Designing an antibody Fv against a Methylobacterium DUF6894 protein

How does an antibody hold a surface where carboxylates lie beside hydrophobic side chains? Covering such a site strips water from both, and the new interface has to pay for whatever that costs. Our target, a DUF6894 domain-containing protein from Methylobacterium, poses this problem.

Target sequence, possibly one domain of the protein: MASNFYFDLRGSRTVIIDQEGIVAKDLNEAIVEALAALREMRASGELDEFGDGWKLAIRDDKGVVQKAFSIW

Starting Fv: VH: QVQLVQSGAEVKKPGSSVKVSCKASGGSFLGYAMHWVRQAPGQGLEYLGYIWPRFNYTNYNEKFKGRVTITADKSTSTAYMELSSLRSEDTAVYYCARDTDEPDGTLSEYWGQGTMVTVSS VL: DVVMTQSPLSLPVTLGQPASISCRSSQSLLSGNGDNNLYWFQQRPGQSPRRLIYKASNRDSGVPDRFSGSGSGTDFTLKISRVEAEDVGVYYCMQRLQGPITFGQGTKLEIK

Predicted structure:
Amino acid sequence: MASNFYFDLRGSRTVIIDQEGIVAKDLNEAIVEALAALREMRASGELDEFGDGWKLAIRDDKGVVQKAFSIW
Amino acid sequence: QVQLVQSGAEVKKPGSSVKVSCKASGGSFLGYAMHWVRQAPGQGLEYLGYIWPRFNYTNYNEKFKGRVTITADKSTSTAYMELSSLRSEDTAVYYCARDTDEPDGTLSEYWGQGTMVTVSS
Amino acid sequence: DVVMTQSPLSLPVTLGQPASISCRSSQSLLSGNGDNNLYWFQQRPGQSPRRLIYKASNRDSGVPDRFSGSGSGTDFTLKISRVEAEDVGVYYCMQRLQGPITFGQGTKLEIK
């Protein structure tokens, strides 16, 4: 059953909320999408201003963070 | 094919505001930041700031903080740059620019055609 | 702000000959992940700018191989191995390691 997942940027004191999300059939599909998005964000250069402590977090539609990846 | 199409030229009086639009077609509007750069006549390039539509996240050059507002409308794939309290030195061509996906999975940079804003009394 | 200084500011060149443009930054552009956050743009007369080189030495899609970038830290160079008529325009270096993004003053390339 497909559901919404959100890819937030989380720092030590701040969170930048994904306001769009994606529809994925399960967490595994959301992880694939998140890693692709992270690759695109790195390539665009916008992540250059964010330090090593930042993460891209997958949040489900119940608000629970299911997985997170260091952006670098 | 990706295109960025900007609104037409504007003539403004000092103290007023201008809002320039940049409509994106092709590629992912949400996934990449839209940058704004200006160029005064005969001068070099000057950076204003960006919006990252997925996050509704903006970052402004401090020189323009307080006078510049950058927004996006995902339903029309359009970004906007508004500059307030216009002065004669704000006379410039204003460009939008962004990266986007190519069919082979690489990124390419695209620029709008530019919008001339003239501030004169 | 990071100051980007280009030289020369005016570059008359004979068609078919090489051209070289220097860019010096007031701070190192080498990031913690090993990238040099230095970019080269070309602006032909009457046109919008176009990126030529990203991360100091990588050619953007569709950029002829006669263009090359080199350098590290604070000193960078754009070279054109054989200048063609279509290369006339203004060339800018840009950094994006430190906010705000800043550009060099530009180098106007002309055919003499």

All structures and binding effects here come from computation, not from experiment. The antibody chains are VH and VL, and numbering runs sequentially along each chain shown. Each mutant is made from the current lead and compared with it. We begin with the starting Fv, whose position on the target is too uncertain for contacts to be assigned.

1. Problem: In CDR-H2, what happens if we change VH tyrosine 50 to glutamate and VH tyrosine 57 to arginine? Neither ring has a known partner. Solution: Computed binding goes down, and the starting Fv remains the current lead. The mutant has no reliable placement either. Trading aromatic surface for charge may be costly, but we cannot blame either substitution individually.

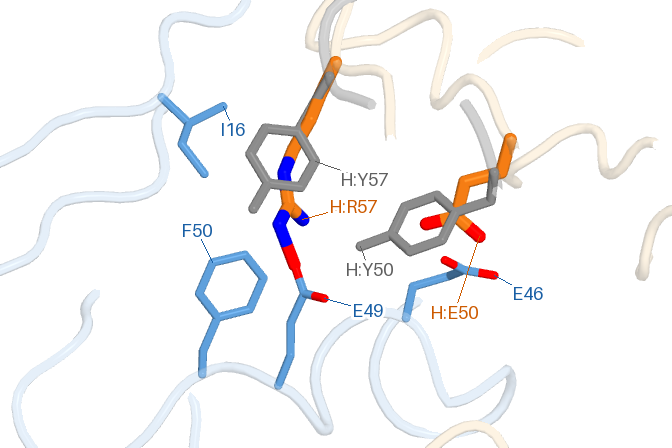
VH tyrosine 50 to glutamate and tyrosine 57 to arginine, with old side chains gray, new ones orange, and target Ile16, Glu46, Glu49 and Phe50 blue. Each close-up shows one of several predicted models, with close polar atoms joined by dashes; a bond that most other predictions lack is treated as absent in the text.

2. Problem: What about VH tyrosine 57 to aspartate alone, which puts a short acid in place of the ring? Solution: Predicted affinity falls. There are no dependable contacts to consult, so the missing ring and the added negative charge are both possible causes.

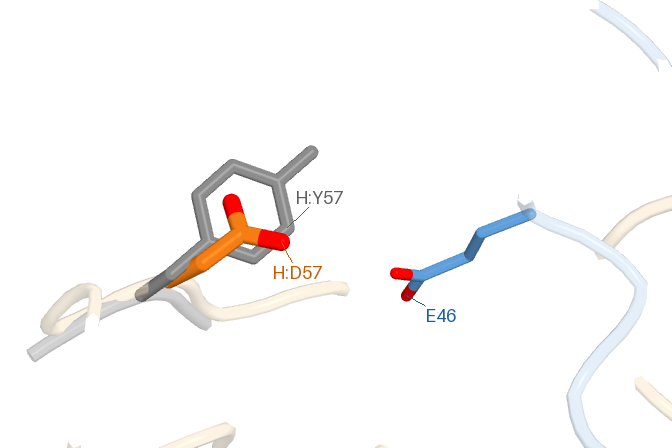
VH tyrosine 57 to aspartate near target Glu46, with the old binder laid onto the new pose.

3. Problem: Suppose we change VH tryptophan 52 to phenylalanine and VH tyrosine 57 to asparagine, shrinking two CDR-H2 side chains without adding charge. Which way does the prediction move? Solution: This mutant comes out behind in the prediction, and its position stays uncertain. Charge is unchanged, so reduced aromatic surface at one or both positions is a reasonable suspect.

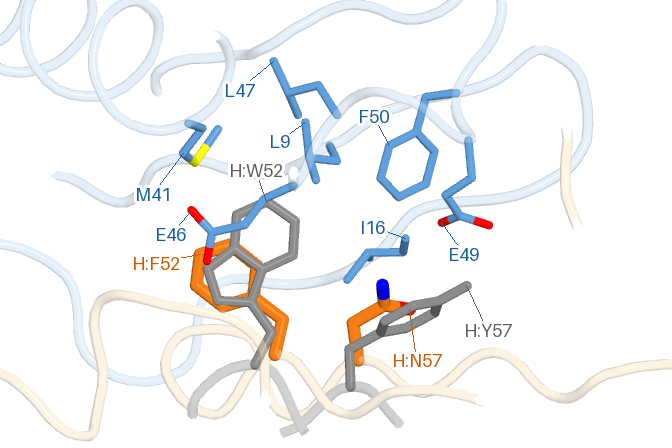
VH tryptophan 52 to phenylalanine and tyrosine 57 to asparagine, with target residues including Leu9, Ile16, Met41 and Phe50.

4. Problem: How does the Fv fare with VH phenylalanine 55 to arginine in CDR-H2 and VL lysine 55 to histidine in CDR-L2? Solution: Predicted binding is weaker. VH exchanges a hydrophobic ring for a cation while VL largely gives up a charge, and without a trustworthy structure we cannot separate the effects.

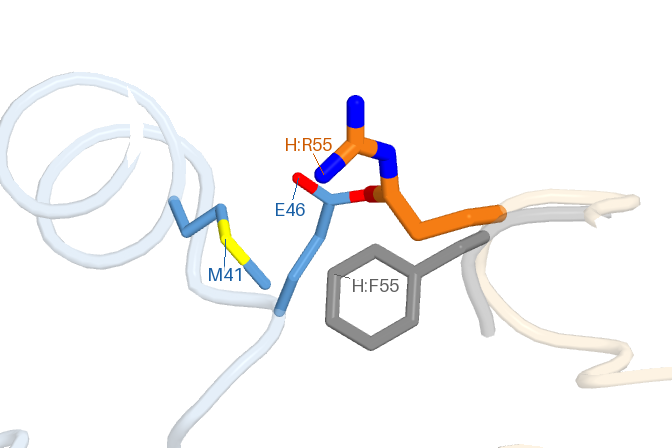
VH phenylalanine 55 to arginine with target Met41 and Glu46, the old binder superimposed on the new pose.

5. Problem: In CDR-L3, what follows from changing VL arginine 96 to asparagine, a long cation to a short neutral amide? Solution: A predicted loss follows. Contacts remain unresolved, though arginine's reach or its charge could plausibly be useful against an acidic target.

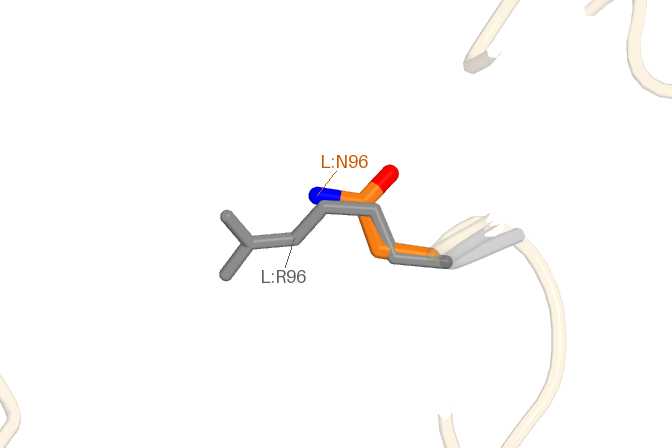
VL arginine 96 to asparagine, with the old binder overlaid on the new pose and no target residue near enough to draw.

6. Problem: VL asparagine 37 to glutamine keeps a CDR-L1 amide but extends it by one methylene. What does that do? Solution: Computed binding goes down. The longer side chain may fit less comfortably, although no reliable contact explains the result.

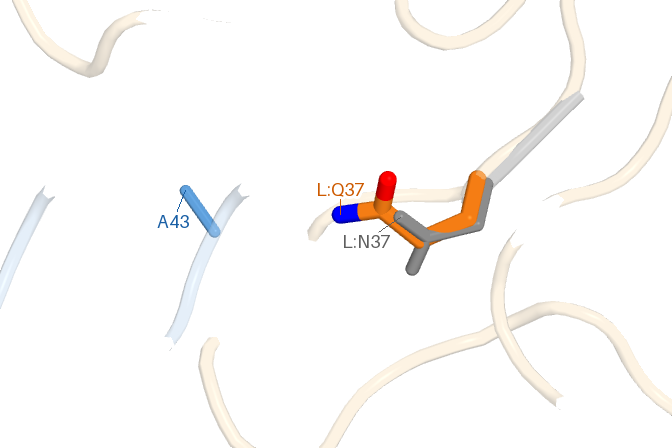
VL asparagine 37 to glutamine near target Ala43, with the old binder laid onto the new pose.

7. Problem: What if we remove a CDR-H2 side chain altogether, changing VH phenylalanine 55 to glycine? Solution: Predicted affinity falls, again without a settled binding geometry. This substitution stands alone, so phenylalanine does appear useful, perhaps because it offers hydrophobic surface or leaves the loop less floppy than glycine does.

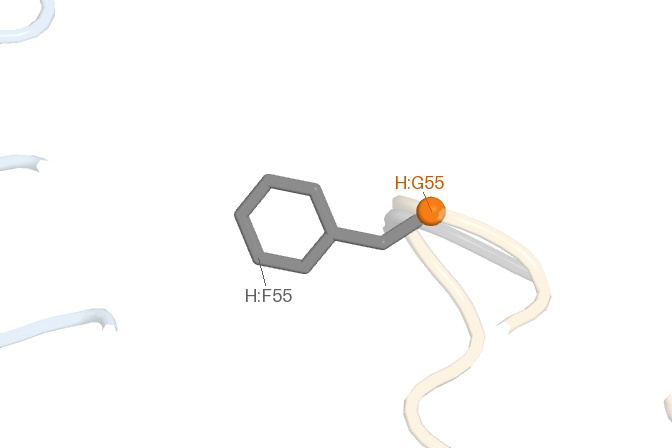
VH phenylalanine 55 to glycine, with the old binder superimposed on the new pose and no target residue within drawing range.

8. Problem: Glutamate reaches farther than aspartate. How does VH tyrosine 57 to glutamate compare with the current lead? Solution: It comes out behind in the prediction, with contacts still uncertain. Arginine, aspartate, asparagine and glutamate at this position all appear in losing mutants. Only the acids are tested alone, but the shared loss of the ring is the simplest inference.

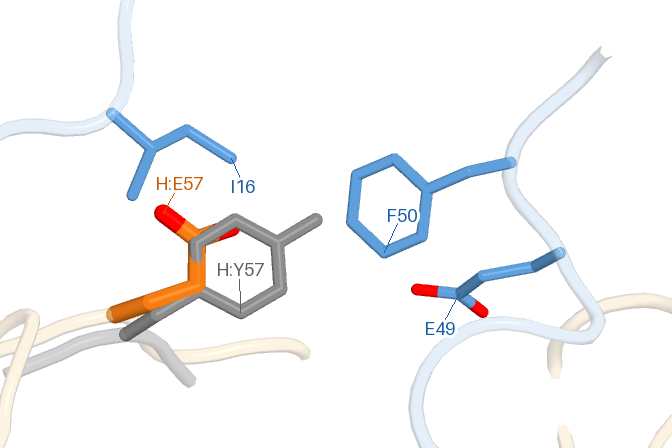
VH tyrosine 57 to glutamate with target Ile16, Glu49 and Phe50.

9. Problem: What do you expect from VH asparagine 59 to glutamine in CDR-H2, together with VL arginine 96 to leucine? Solution: Predicted binding is weaker, and the complex remains poorly defined. The result agrees with mutant 5 in suggesting a use for VL Arg96, but the longer VH amide may also contribute.

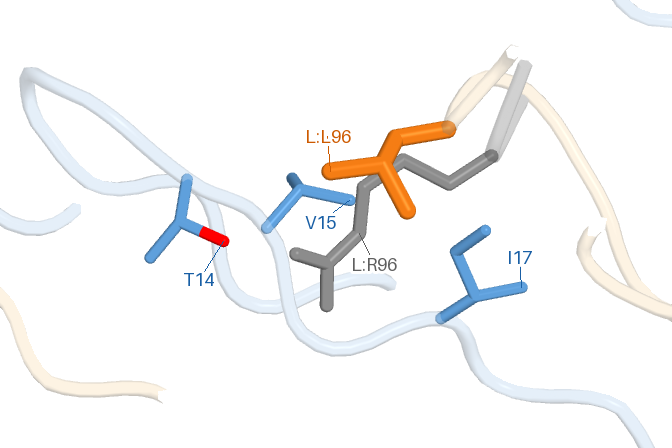
VL arginine 96 to leucine with target Thr14, Val15 and Ile17, the old binder overlaid on the new pose.

10. Problem: In CDR-L1, VL asparagine 33 to aspartate keeps the shape and changes the charge. What is the effect? Solution: It is a predicted loss, so the starting Fv is still the current lead. Repulsion from the acidic target is plausible, though we cannot name a partner.

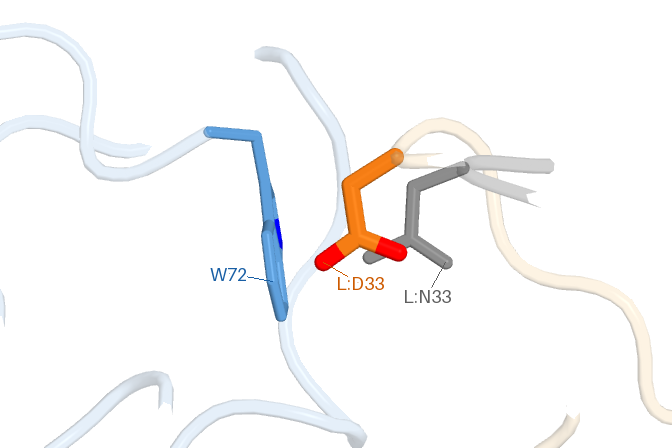
VL asparagine 33 to aspartate beside target Trp72.

11. Problem: In CDR-H1, what happens with VH glycine 31 to lysine, which adds a long cation at a position with no known contact? Solution: Predicted affinity rises sharply, and this mutant becomes the current lead. The Fv now has a well-defined position, in which VH Lys31 lies against Glu40 on a target helix and forms a salt bridge with it. That pairing, impossible for glycine, probably helps anchor the interface.

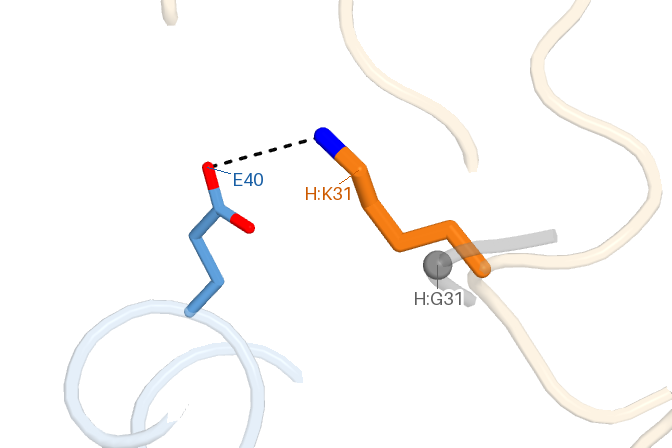
VH glycine 31 to lysine beside target Glu40.

12. Problem: In the current lead, VH Trp52 rests against target Leu9, Met41 and Glu46. What comes of changing VH tryptophan 52 to valine? Solution: Computed binding goes far down, so tryptophan stays. The mutant can no longer be placed with confidence. Valine is hydrophobic too, but probably too small to span the target's strand and helix as the indole does.

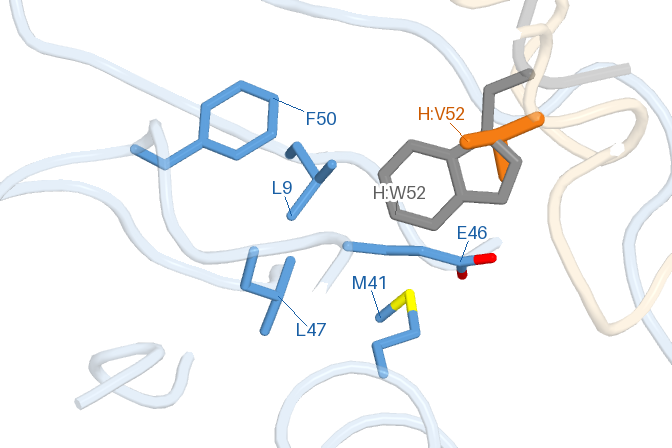
VH tryptophan 52 to valine with target Leu9, Met41, Glu46, Leu47 and Phe50.

13. Problem: VH His35, in CDR-H1, only grazes target Glu46. How does VH histidine 35 to arginine fare? Solution: Predicted binding is essentially unchanged, and the current lead keeps histidine. Arginine makes a salt bridge with target Glu46, but VH Asp99 now also lies close to that carboxylate. The attraction and the repulsion may roughly cancel.

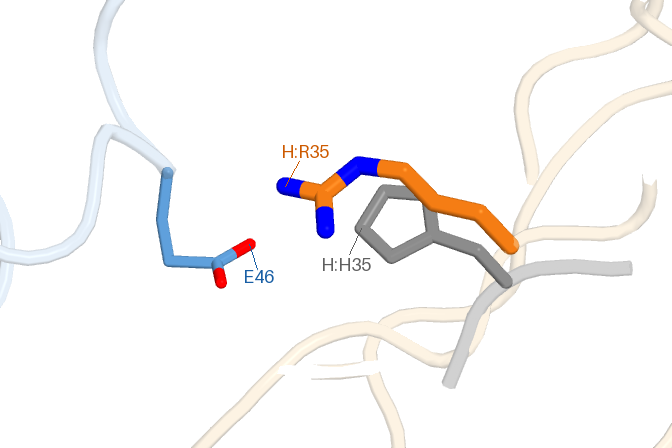
VH histidine 35 to arginine beside target Glu46.

14. Problem: VH Leu30, also in CDR-H1, leans on Glu20 in a target loop. What does VH leucine 30 to serine do? Solution: Computed binding goes up, and the substitution joins the current lead. VH Ser30 hydrogen-bonds to target Glu20, and a hydroxyl likely suits that carboxylate better than a hydrocarbon does. Elsewhere, VL Asn37 gains a hydrogen bond to target Asp48, which may also help.

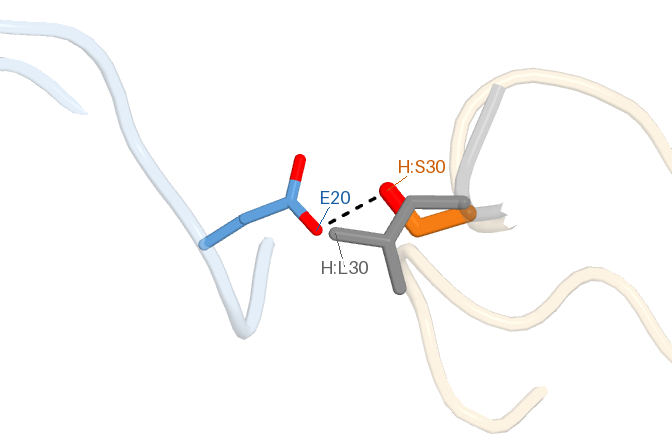
VH leucine 30 to serine beside target Glu20.

15. Problem: VH Lys31 pairs with target Glu40, while VH Trp52 covers target Leu9, Met41 and Glu46. What if we change VH lysine 31 to glycine and VH tryptophan 52 to methionine? Solution: The predicted loss is large, and neither substitution is kept. The binding geometry becomes uncertain again. Mutants 11 and 12 suggest that both the salt bridge and the indole matter, but this pair cannot tell us what methionine alone costs.

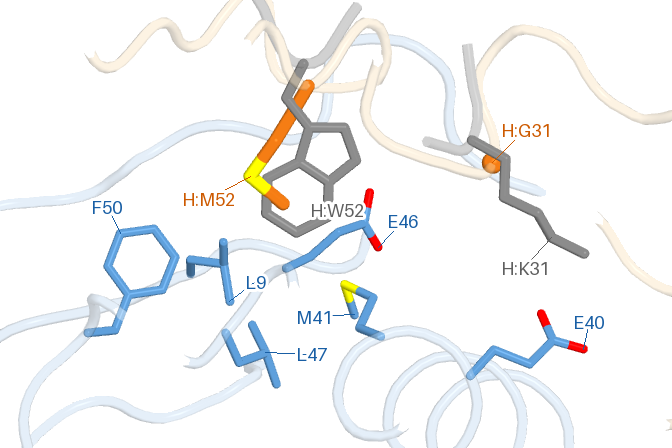
VH lysine 31 to glycine and tryptophan 52 to methionine, with target residues including Leu9, Glu40, Met41 and Glu46.

16. Problem: VL Asn37 hydrogen-bonds to target Asp48, and VL Gly99 in CDR-L3 has no consistent partner. What follows from VL asparagine 37 to serine with VL glycine 99 to serine? Solution: Predicted binding is stronger, and both substitutions are carried forward. VL Ser37 keeps the hydrogen bond and also sits snugly against target Asp48, while VL Ser99 just brushes target Glu49. VL Lys55 gains a hydrogen bond to the backbone of target Arg42, and VL Arg96 settles against target Asp48, although VH Tyr57 loses its contact with target Phe50. A shorter residue at VL position 37 may let that chain approach the helix more closely, which would fit the loss with glutamine, but neither serine is tested alone.

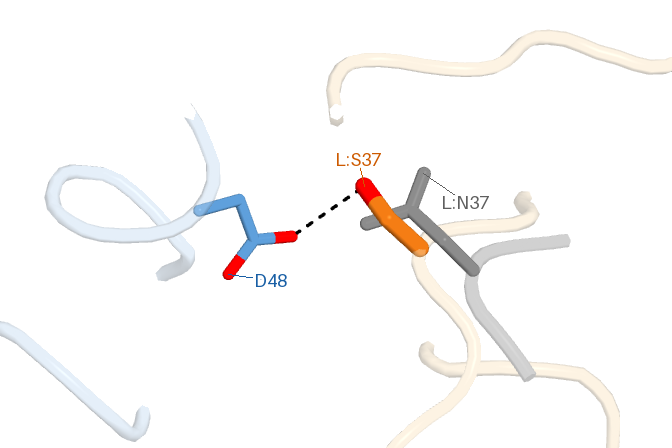
VL asparagine 37 to serine beside target Asp48.

The best design overall is mutant 16, which comes out far ahead of the start in the prediction and has a confidently modelled interface. It carries VH leucine 30 to serine, VH glycine 31 to lysine, VL asparagine 37 to serine and VL glycine 99 to serine.

Final Fv: VH: QVQLVQSGAEVKKPGSSVKVSCKASGGSFSKYAMHWVRQAPGQGLEYLGYIWPRFNYTNYNEKFKGRVTITADKSTSTAYMELSSLRSEDTAVYYCARDTDEPDGTLSEYWGQGTMVTVSS VL: DVVMTQSPLSLPVTLGQPASISCRSSQSLLSGNGDNSLYWFQQRPGQSPRRLIYKASNRDSGVPDRFSGSGSGTDFTLKISRVEAEDVGVYYCMQRLQSPITFGQGTKLEIK

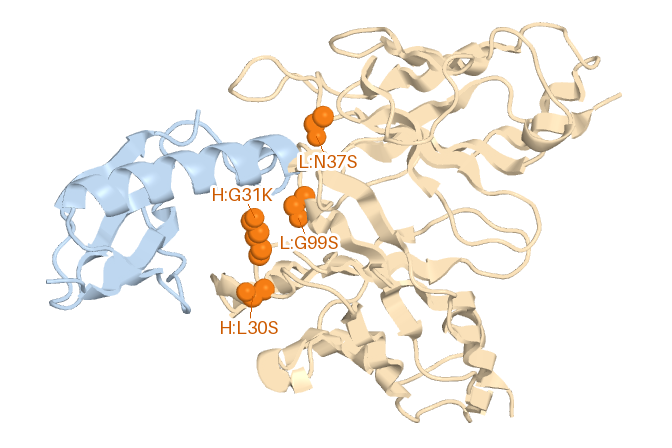
The whole final complex, with the target pale blue, the binder pale orange and side chains that differ from the start as orange spheres.

So what does this target want from a binder? For its carboxylates, the predictions favor well-placed cations and hydrogen-bond donors. The clearest case is VH Lys31 at target Glu40, followed by the small hydroxyl of VH Ser30 at target Glu20. In the final model, VH Arg54 and framework VH Lys74 also form salt bridges with target Asp18 and Glu20, respectively, while VH Tyr50 and Asn59 hydrogen-bond to target Glu49. VL Ser37 and Tyr39 do the same for target Asp48, and the long side chains of VL Lys55 and Arg96 reach the target backbone, the first at Arg42 and the second at Ser44 and Gly45.

For the hydrophobic patch formed by target Leu9, Ile16 and Met41, the predictions favor large aromatic side chains in CDR-H2, namely VH Trp52, Phe55 and Tyr57. They argue against replacing those rings with small or charged groups, removing the cation at VH position 31 or VL position 96, lengthening the amide at VL position 37, or placing an acid at VL position 33. An extra salt bridge need not bring a predicted gain, particularly if an acid of the binder ends up beside the same target carboxylate.